# Mutating a minibinder against a Nannocystis sterol desaturase family protein

The target is a sterol desaturase family protein from Nannocystis, or possibly one domain of it. The site is a mostly helical, largely hydrophobic surface bordered by charged residues.

Target sequence: MPERRPARWRRLLACKQHGLTFAALAVGEAWLCVRASATPFVVFAGTWLLGLATWTLLEYLLHRFAFHLPPAHPLALFGARQHFDHHAAPDRTPITKPLALTIPALLIGWLAARWLTGAELVAPLWAGLVAGYLGYEVMHVAAHVLAPAEHPLASFQRAHLDHHVDIRSNFGITSPLWDVLLGTRRR

The starting minibinder had 66 residues, with two helices facing the site and an acidic tail: MLDMYLMMYLMVVIVLNVDDAGDDDMFKLFLLFLILFIKLFKAYDKYYNSLYDDDDDDDDDDYYYY

This is the structural model for those sequences.
């Protein structure tokens, strides 16, 4: 047994959680695209891109303001604690968020969107949002498990690894847009 | 942990079967899901904390499990 014991069963659990997260989100994305199949393509594409853009903003806001609350803060809940543990031991803790929480959150948002805006565009909007979330989880896992490489995709990896060095910068994983616009980009 | 995934599964099944519900029923379901989510969140937070506590108690026996 060459590795330290404290992380081994957690690493095994984290690997299963990663795969289950990818599979569930991919199935959900496919279902949403089928639900949106009657939407004219231009409307679908525009609405999907809006959903994706919304994800990049949501990811940034949650990462910066919710996940980096100190664990002792009265509003610090599971997300902040998990993210604190992720920074302390990224190779030994789950990288993806738990589906038992994220799927209900997506369902609640779906119901709210149906209630507030009607049903017609919710499916393509959520298809973009879920694609963003899947992209986030894939890119986040990749940032920690892939060896650094010299190619265009390595820039997002370096930005996220730099975030682990300076936790007040580079909160966006799928896009640097909000870091640039809100002054948290570090090079 | 199993009970949290069963609740999630039930919420998925409900949403898949209410596409034709009226606005009033959709709002009631939204409120129900908010309540269920708060309970899920508290249950998962308690579960997560128990993983941390177990590590402290089992260090001598855990070297081959981690």
């Amino acid at each position: 047994m060459p590795e330290r014991r404290p992380a081994r069963w957690r690493r095994l659990l984290a690997c299963k959680q990663h795969g289950l997260t990818f599979a569930a989100l991919a199935v959900g994305e496919a279902w949403l695209c089928v639900r949106a199949s009657a939407t004219p393509f231009v409307v679908f594409a525009g609405t999907w891109l809006l959903g994706l853009a919304t994800w990049t903003l949501l990811e940034y806001l949650l990462h910066r303001f919710a996940f980096h609350l100190p664990p002792a803060h009265p509003l610090a809940l599971f997300g902040a604690r998990q993210h604190f543990d992720h920074h302390a031991a990224p190779d030994r803790t789950p990288i993806t968020k738990p589906l038992a929480l994220t799927i209900p959150a997506l369902l609640i948002g779906w119901l709210a969107a149906r209630w507030l805006t009607g049903a017609e565009l919710v499916a393509p909007l959520w298809a973009g949002l879920v694609a963003g979330y899947l992209g986030y989880e894939v890119m986040h896992v990749a940032a920690h498990v892939l060896a650094p490489a010299e190619h265009p995709l390595a820039s997002f990896q370096r930005a996220h690894l730099d975030h682990h060095v300076d936790i007040r910068s580079n909160f966006g994983i799928t896009s640097p847009l909000w870091d640039v616009l809100l002054g948290t980009r570090r090079r | 942990m199993l009970d949290m995934y069963l609740m999630m599964y039930l919420m998925v099944v409900i949403v898949l079967n209410v596409d034709d519900a009226g606005d009033d029923d959709m709002f009631k379901l939204f409120l129900l899901f908010l309540i269920l989510f708060i309970k899920l969140f508290k249950a998962y937070d308690k579960y997560y904390n128990s993983l941390y506590d177990d590590d402290d108690d089992d260090d001598d026996d855990d070297y081959y499990y981690y």

All structures and binding outcomes here are computational predictions, and none comes from an assay. Each mutant was compared with the working design, meaning the best one up to that point. Mutated positions always belong to the binder.

## L to K at position 51, Y to L at position 63

This variant was predicted to bring no gain and no loss, and was set aside. L51 in helix 2 had rested on target W9, and Y63 in the tail on target R5. Neither replacement held a steady contact, the pose shifted, and binder D55 lost its salt bridge to target R10. These peripheral contacts were apparently dispensable.

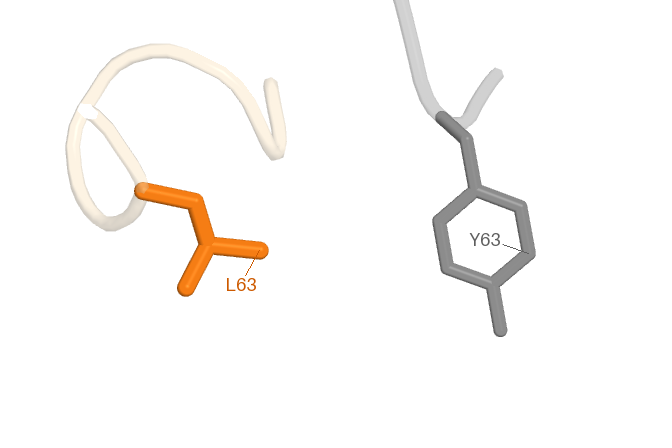
Y to L at position 63, with no target residue near enough to draw; close-ups show old side chains in gray, new ones in orange and target residues in blue. Here and below, any dashes link polar atoms that lie close in one sampled model; a bond that most other predictions lack is treated as absent in the text.

## Y to H at position 48, N to W at position 49

On evaluation, this mutant was predicted to bind more weakly than the working design. In helix 2, Y48 had packed against target F78, R81, Q82 and D85 and hydrogen-bonded to D85, while N49 hydrogen-bonded to R81. The mutant could not be placed reliably. Histidine may have suited the patch poorly, or tryptophan may have been too bulky beside R81.

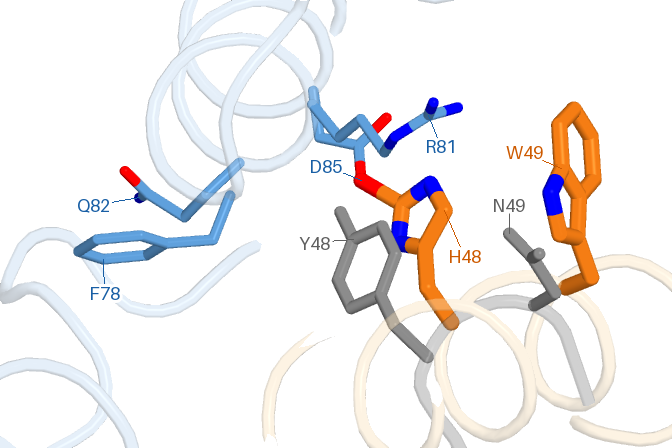
Y to H at position 48 and N to W at position 49, with target F78, R81, Q82 and D85.

## D to S at position 19, F to D at position 37

Following these mutations, the binder was expected to bind far less tightly, and no dependable pose emerged. D19, in the loop between the helices, had formed salt bridges with target R35 and R114. F37 in helix 2 had nestled among target L101, P104, A105 and I108. Removing the first charge or burying a new one could each explain the loss.

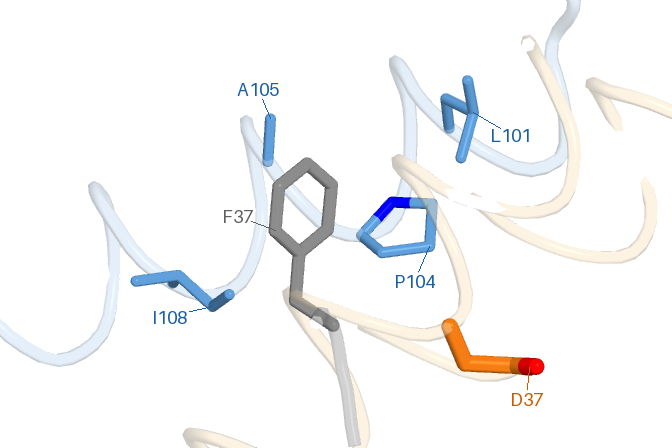
F to D at position 37, overlaid on the earlier pose, with target L101, P104, A105 and I108.

## M to K at position 11, Y to Q at position 66

With these engineered in, the target was predicted to find the binder a much looser partner. M11 in helix 1 had touched target P104, whereas terminal Y66 had no steady contact. The resulting pose was uncertain, but a lysine facing the nonpolar proline ring seemed the likelier problem.

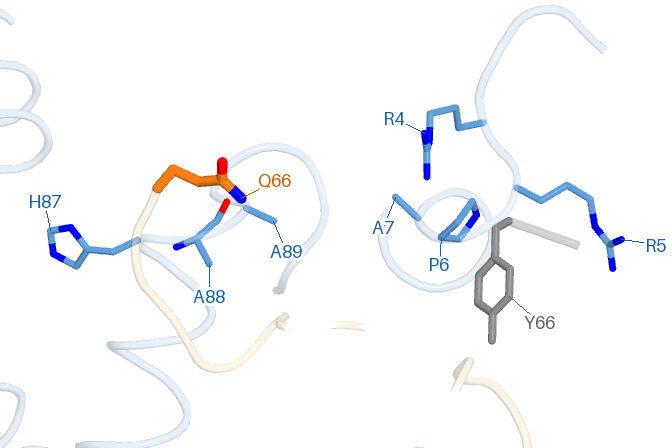
Y to Q at position 66, overlaid on the earlier pose, with target R4 to A7 and H87 to A89.

## Y to I at position 5, Y to H at position 44

This variant was a drop, with far worse predicted binding and no trustworthy pose. Y5 in helix 1 had covered target A100, and Y44 in helix 2 had lain against target F78, P98 and L101. Both replacements were smaller and plausibly covered less of this hydrophobic surface, though either could have been responsible.

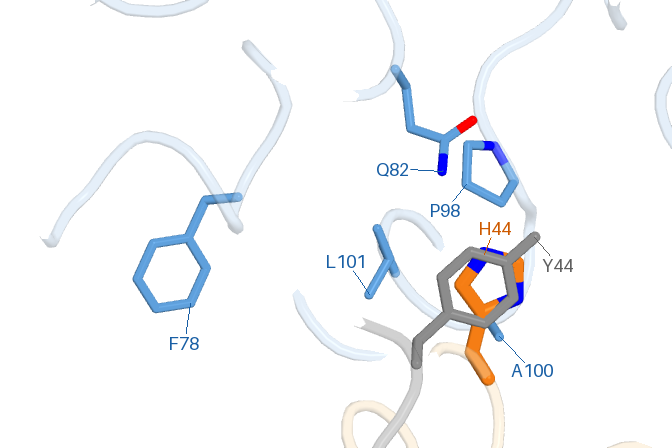
Y to H at position 44, with target F78, Q82, P98, A100 and L101.

## L to H at position 29, Y to Q at position 66

This mutant was evaluated as a weaker predicted binder, and its placement was unclear. L29 in helix 2 had packed against target L111, a poor neighbor for polar histidine. The tail mutation had now appeared in two weaker mutants, but never alone, so its share stayed unknown.

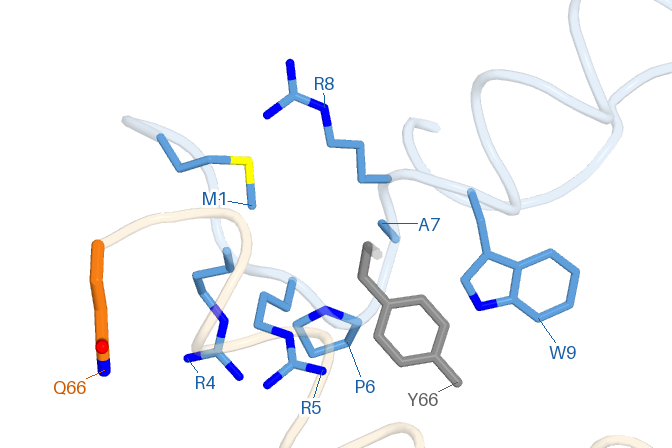
Y to Q at position 66, overlaid on the earlier pose, with target M1 and R4 to W9.

## M to L at position 4, F to L at position 33

After these mutations, the binder was expected to hold the target less tightly. M4 in helix 1 had only grazed target A100, while F33 in helix 2 had spanned target L107, I108 and L111. No reliable pose came out. Both swaps stayed hydrophobic, so the loss may reflect shape, with leucine covering less than a phenyl ring.

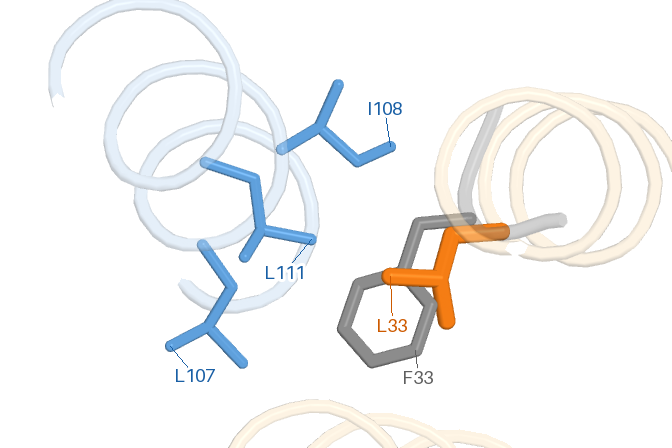
F to L at position 33, with target L107, I108 and L111.

## D to R at position 23, F to L at position 41

With this pair built in, the target was predicted to find a tighter partner, and the mutant became the working design. D23 in helix 2 had just brushed target W115. R23 packed on that tryptophan and hydrogen-bonded to the backbone of target W115 and L116, where a positive charge should suit the carbonyls at a helix end.

L41 kept target L101 but lacked the old contacts with L77 and F78. Elsewhere, binder M26 gained target W115, and binder D55 lost target R10. Arginine looked the likelier source of the gain, but was not tested alone.

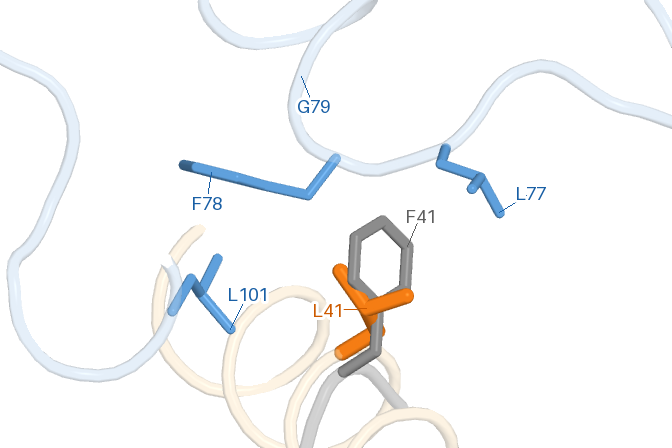
F to L at position 41, with target L77, F78, G79 and L101.

## F to W at position 37, L to I at position 40

This variant came out level in predicted binding and was not kept. W37 retained the phenylalanine's contacts, reached target F78 and hydrogen-bonded to the backbone of target A100 and L101. I40, also in helix 2, touched target A100 instead of P104. The pose shifted and binder Y5 lost A100, so gains and losses may have cancelled.

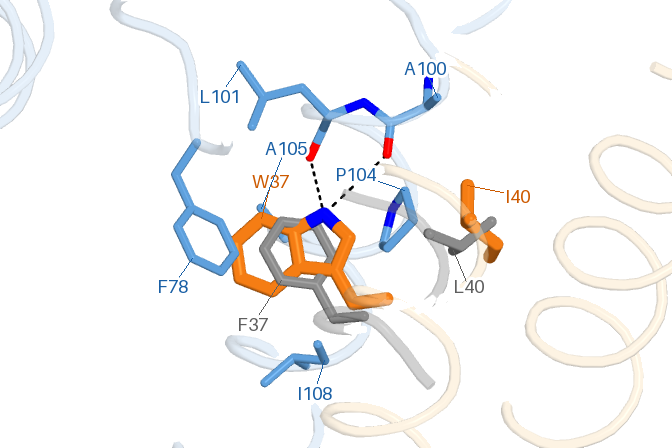
F to W at position 37 and L to I at position 40, with target F78, A100, L101, P104, A105 and I108.

## L to M at position 40, D to L at position 59

Evaluation predicted binding about as strong as that of the working design, which stayed. M40 sat on target P104 just as leucine had, and tail position 59 had no steady contact either way. Binder L51 and Y52 picked up target R10 without evident benefit.

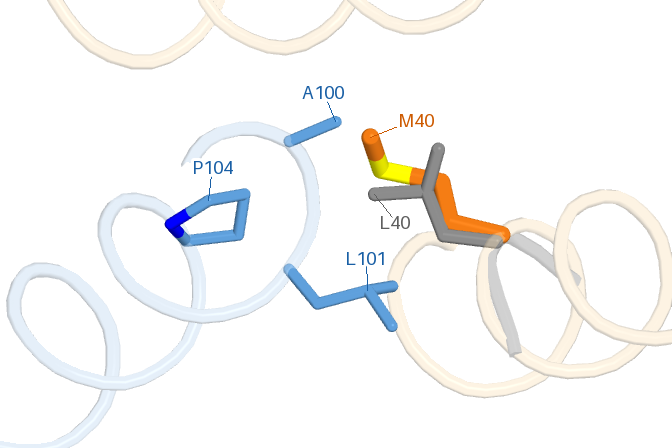
L to M at position 40, with target A100, L101 and P104.

## L to V at position 41, Y to W at position 64

Following these changes, the binder was expected to bind about as tightly, and neither was retained. The shorter V41 only skimmed target F78 and L101, where leucine had packed on L101. In the tail, W64 met target R92, whereas tyrosine had grazed target R4. Either both positions were tolerant or their effects offset each other.

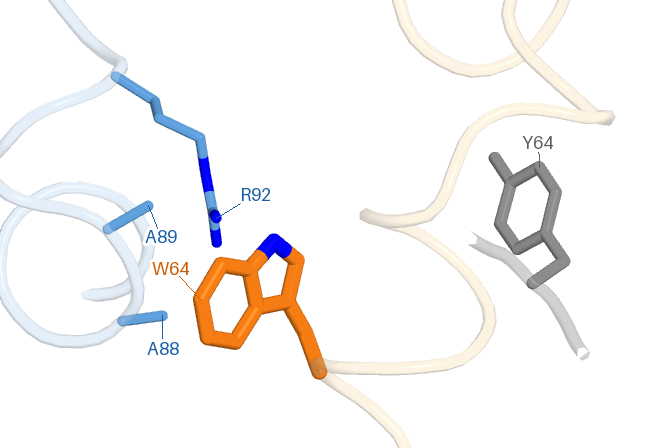
Y to W at position 64, with the old binder overlaid on the new pose, beside target A88, A89 and R92.

## M to F at position 26, F to K at position 37

With these mutations, the binder was predicted to be a far looser partner, with no convincing pose. M26 in helix 2 had lain along target R114 and W115, where a rigid ring might fit poorly. More suggestively, both mutants that put a charge at position 37, facing target L101 and I108, had fared badly, while tryptophan was tolerated.

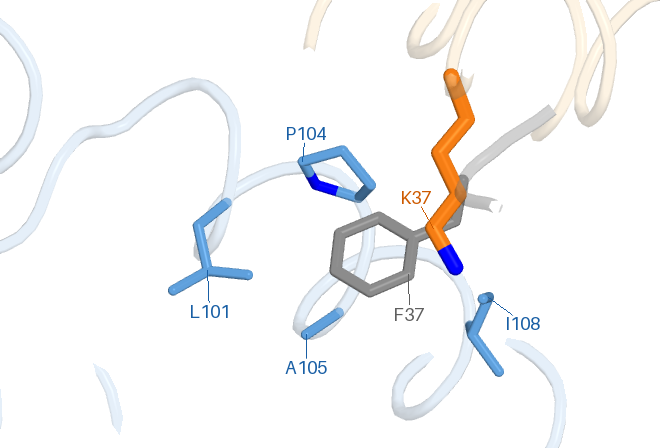
F to K at position 37, with target L101, P104, A105 and I108.

## N to A at position 17, Y to K at position 52

This variant was a keeper, predicted to bind better, and became the working design. Y52 in helix 2 had touched target R5 and hydrogen-bonded to target D85, and K52 formed a salt bridge with that aspartate. Position 17 had no steady contact before or after, though alanine may have stabilized helix 1. Either mutation could have helped.

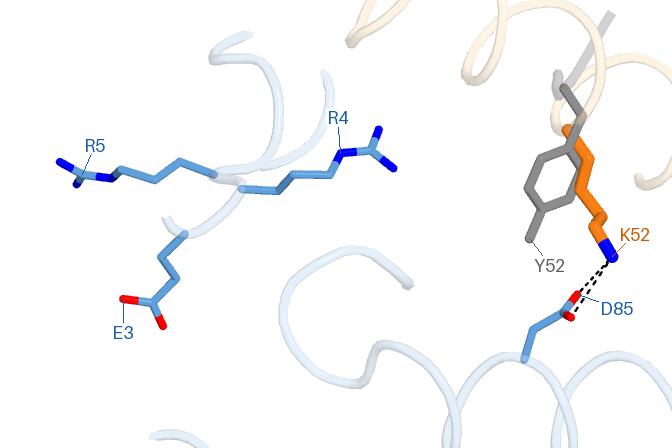
Y to K at position 52, with target E3, R4, R5 and D85.

## Y to L at position 48, D to E at position 59

Once evaluated, this mutant was predicted to bind more strongly and took over as the working design. L48 packed on target R81, giving up the tyrosine's contacts with target F78 and D85, and E59 made no steady contact. Binder M4 gained target A100 and L101, and binder L41 gained F78, but the K52 salt bridge disappeared.

Hydrogen bonding from position 48 to D85 was evidently optional. Leucine may suit the arginine's aliphatic stem better than the earlier histidine did, although the contacts did not clearly explain the gain.

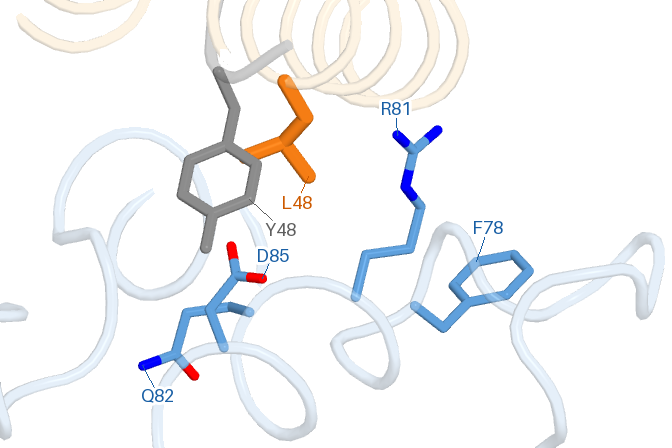
Y to L at position 48, with target F78, R81, Q82 and D85.

## F to M at position 27, Y to L at position 44

After this pair, the binder was expected to bind far less tightly and could not be positioned with confidence. F27 in helix 2 had packed against target W115, and Y44 against target Q82, P98 and L101. Both mutants that replaced Y44 had now lost heavily, suggesting its broad ring mattered, though each carried a second mutation.

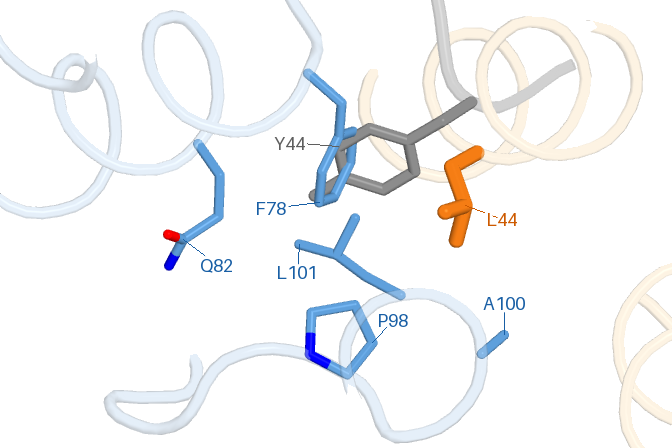
Y to L at position 44, with target F78, Q82, P98, A100 and L101.

## F to L at position 27, F to S at position 30

With these introduced, the target was predicted to find a much looser partner, and they were discarded. L27 still touched target W115. F30 in helix 2 had covered target I108 and A112, but S30 hydrogen-bonded to W115 instead. The pose shifted, and binder M4 and Y5 lost target A100. One hydrogen bond was probably poor compensation for the lost aromatic packing.

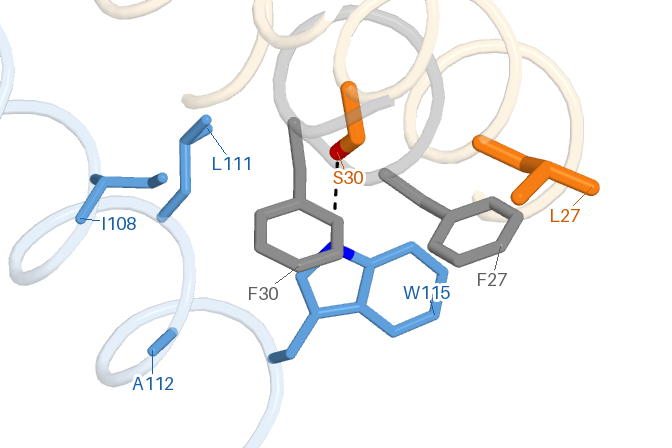
F to S at position 30 and F to L at position 27, with target I108, L111, A112 and W115.

## The final design and what the target wants

The best design carried A17, R23, L41, L48, K52 and E59. It was predicted to bind far better than the start, with a confidently modelled interface.

Final sequence: MLDMYLMMYLMVVIVLAVDDAGRDDMFKLFLLFLILFIKLLKAYDKYLNSLKDDDDDDEDDDYYYY

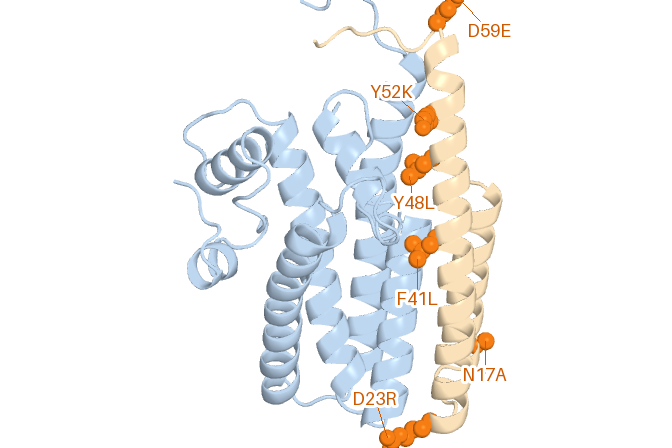
The whole final complex, with the target pale blue, the binder pale orange and side chains that differ from the start as orange spheres.

The predictions favored a broad hydrophobic face along the target helix from L99 to W115. Binder F27, F30, F33, F37 and Y44 supplied aromatic rings, supported by nonpolar M4, M8, M11, V15 and L29 and by Y5. Position 37 also accepted tryptophan, positions 40 and 41 took several nonpolar side chains, and leucine suited position 48.

Polar groups were favored at the rim: binder D19 between target R35 and R114, binder R23 at the backbone of target W115 and L116, and binder D45 and N49 beside target R81. Most tail changes seemed to matter little.

The predictions argued against charged or polar residues on the hydrophobic face, especially at binder positions 11, 29, 30 and 37, and against shrinking the central aromatics. Because every mutant carried two mutations, these preferences remain inferences.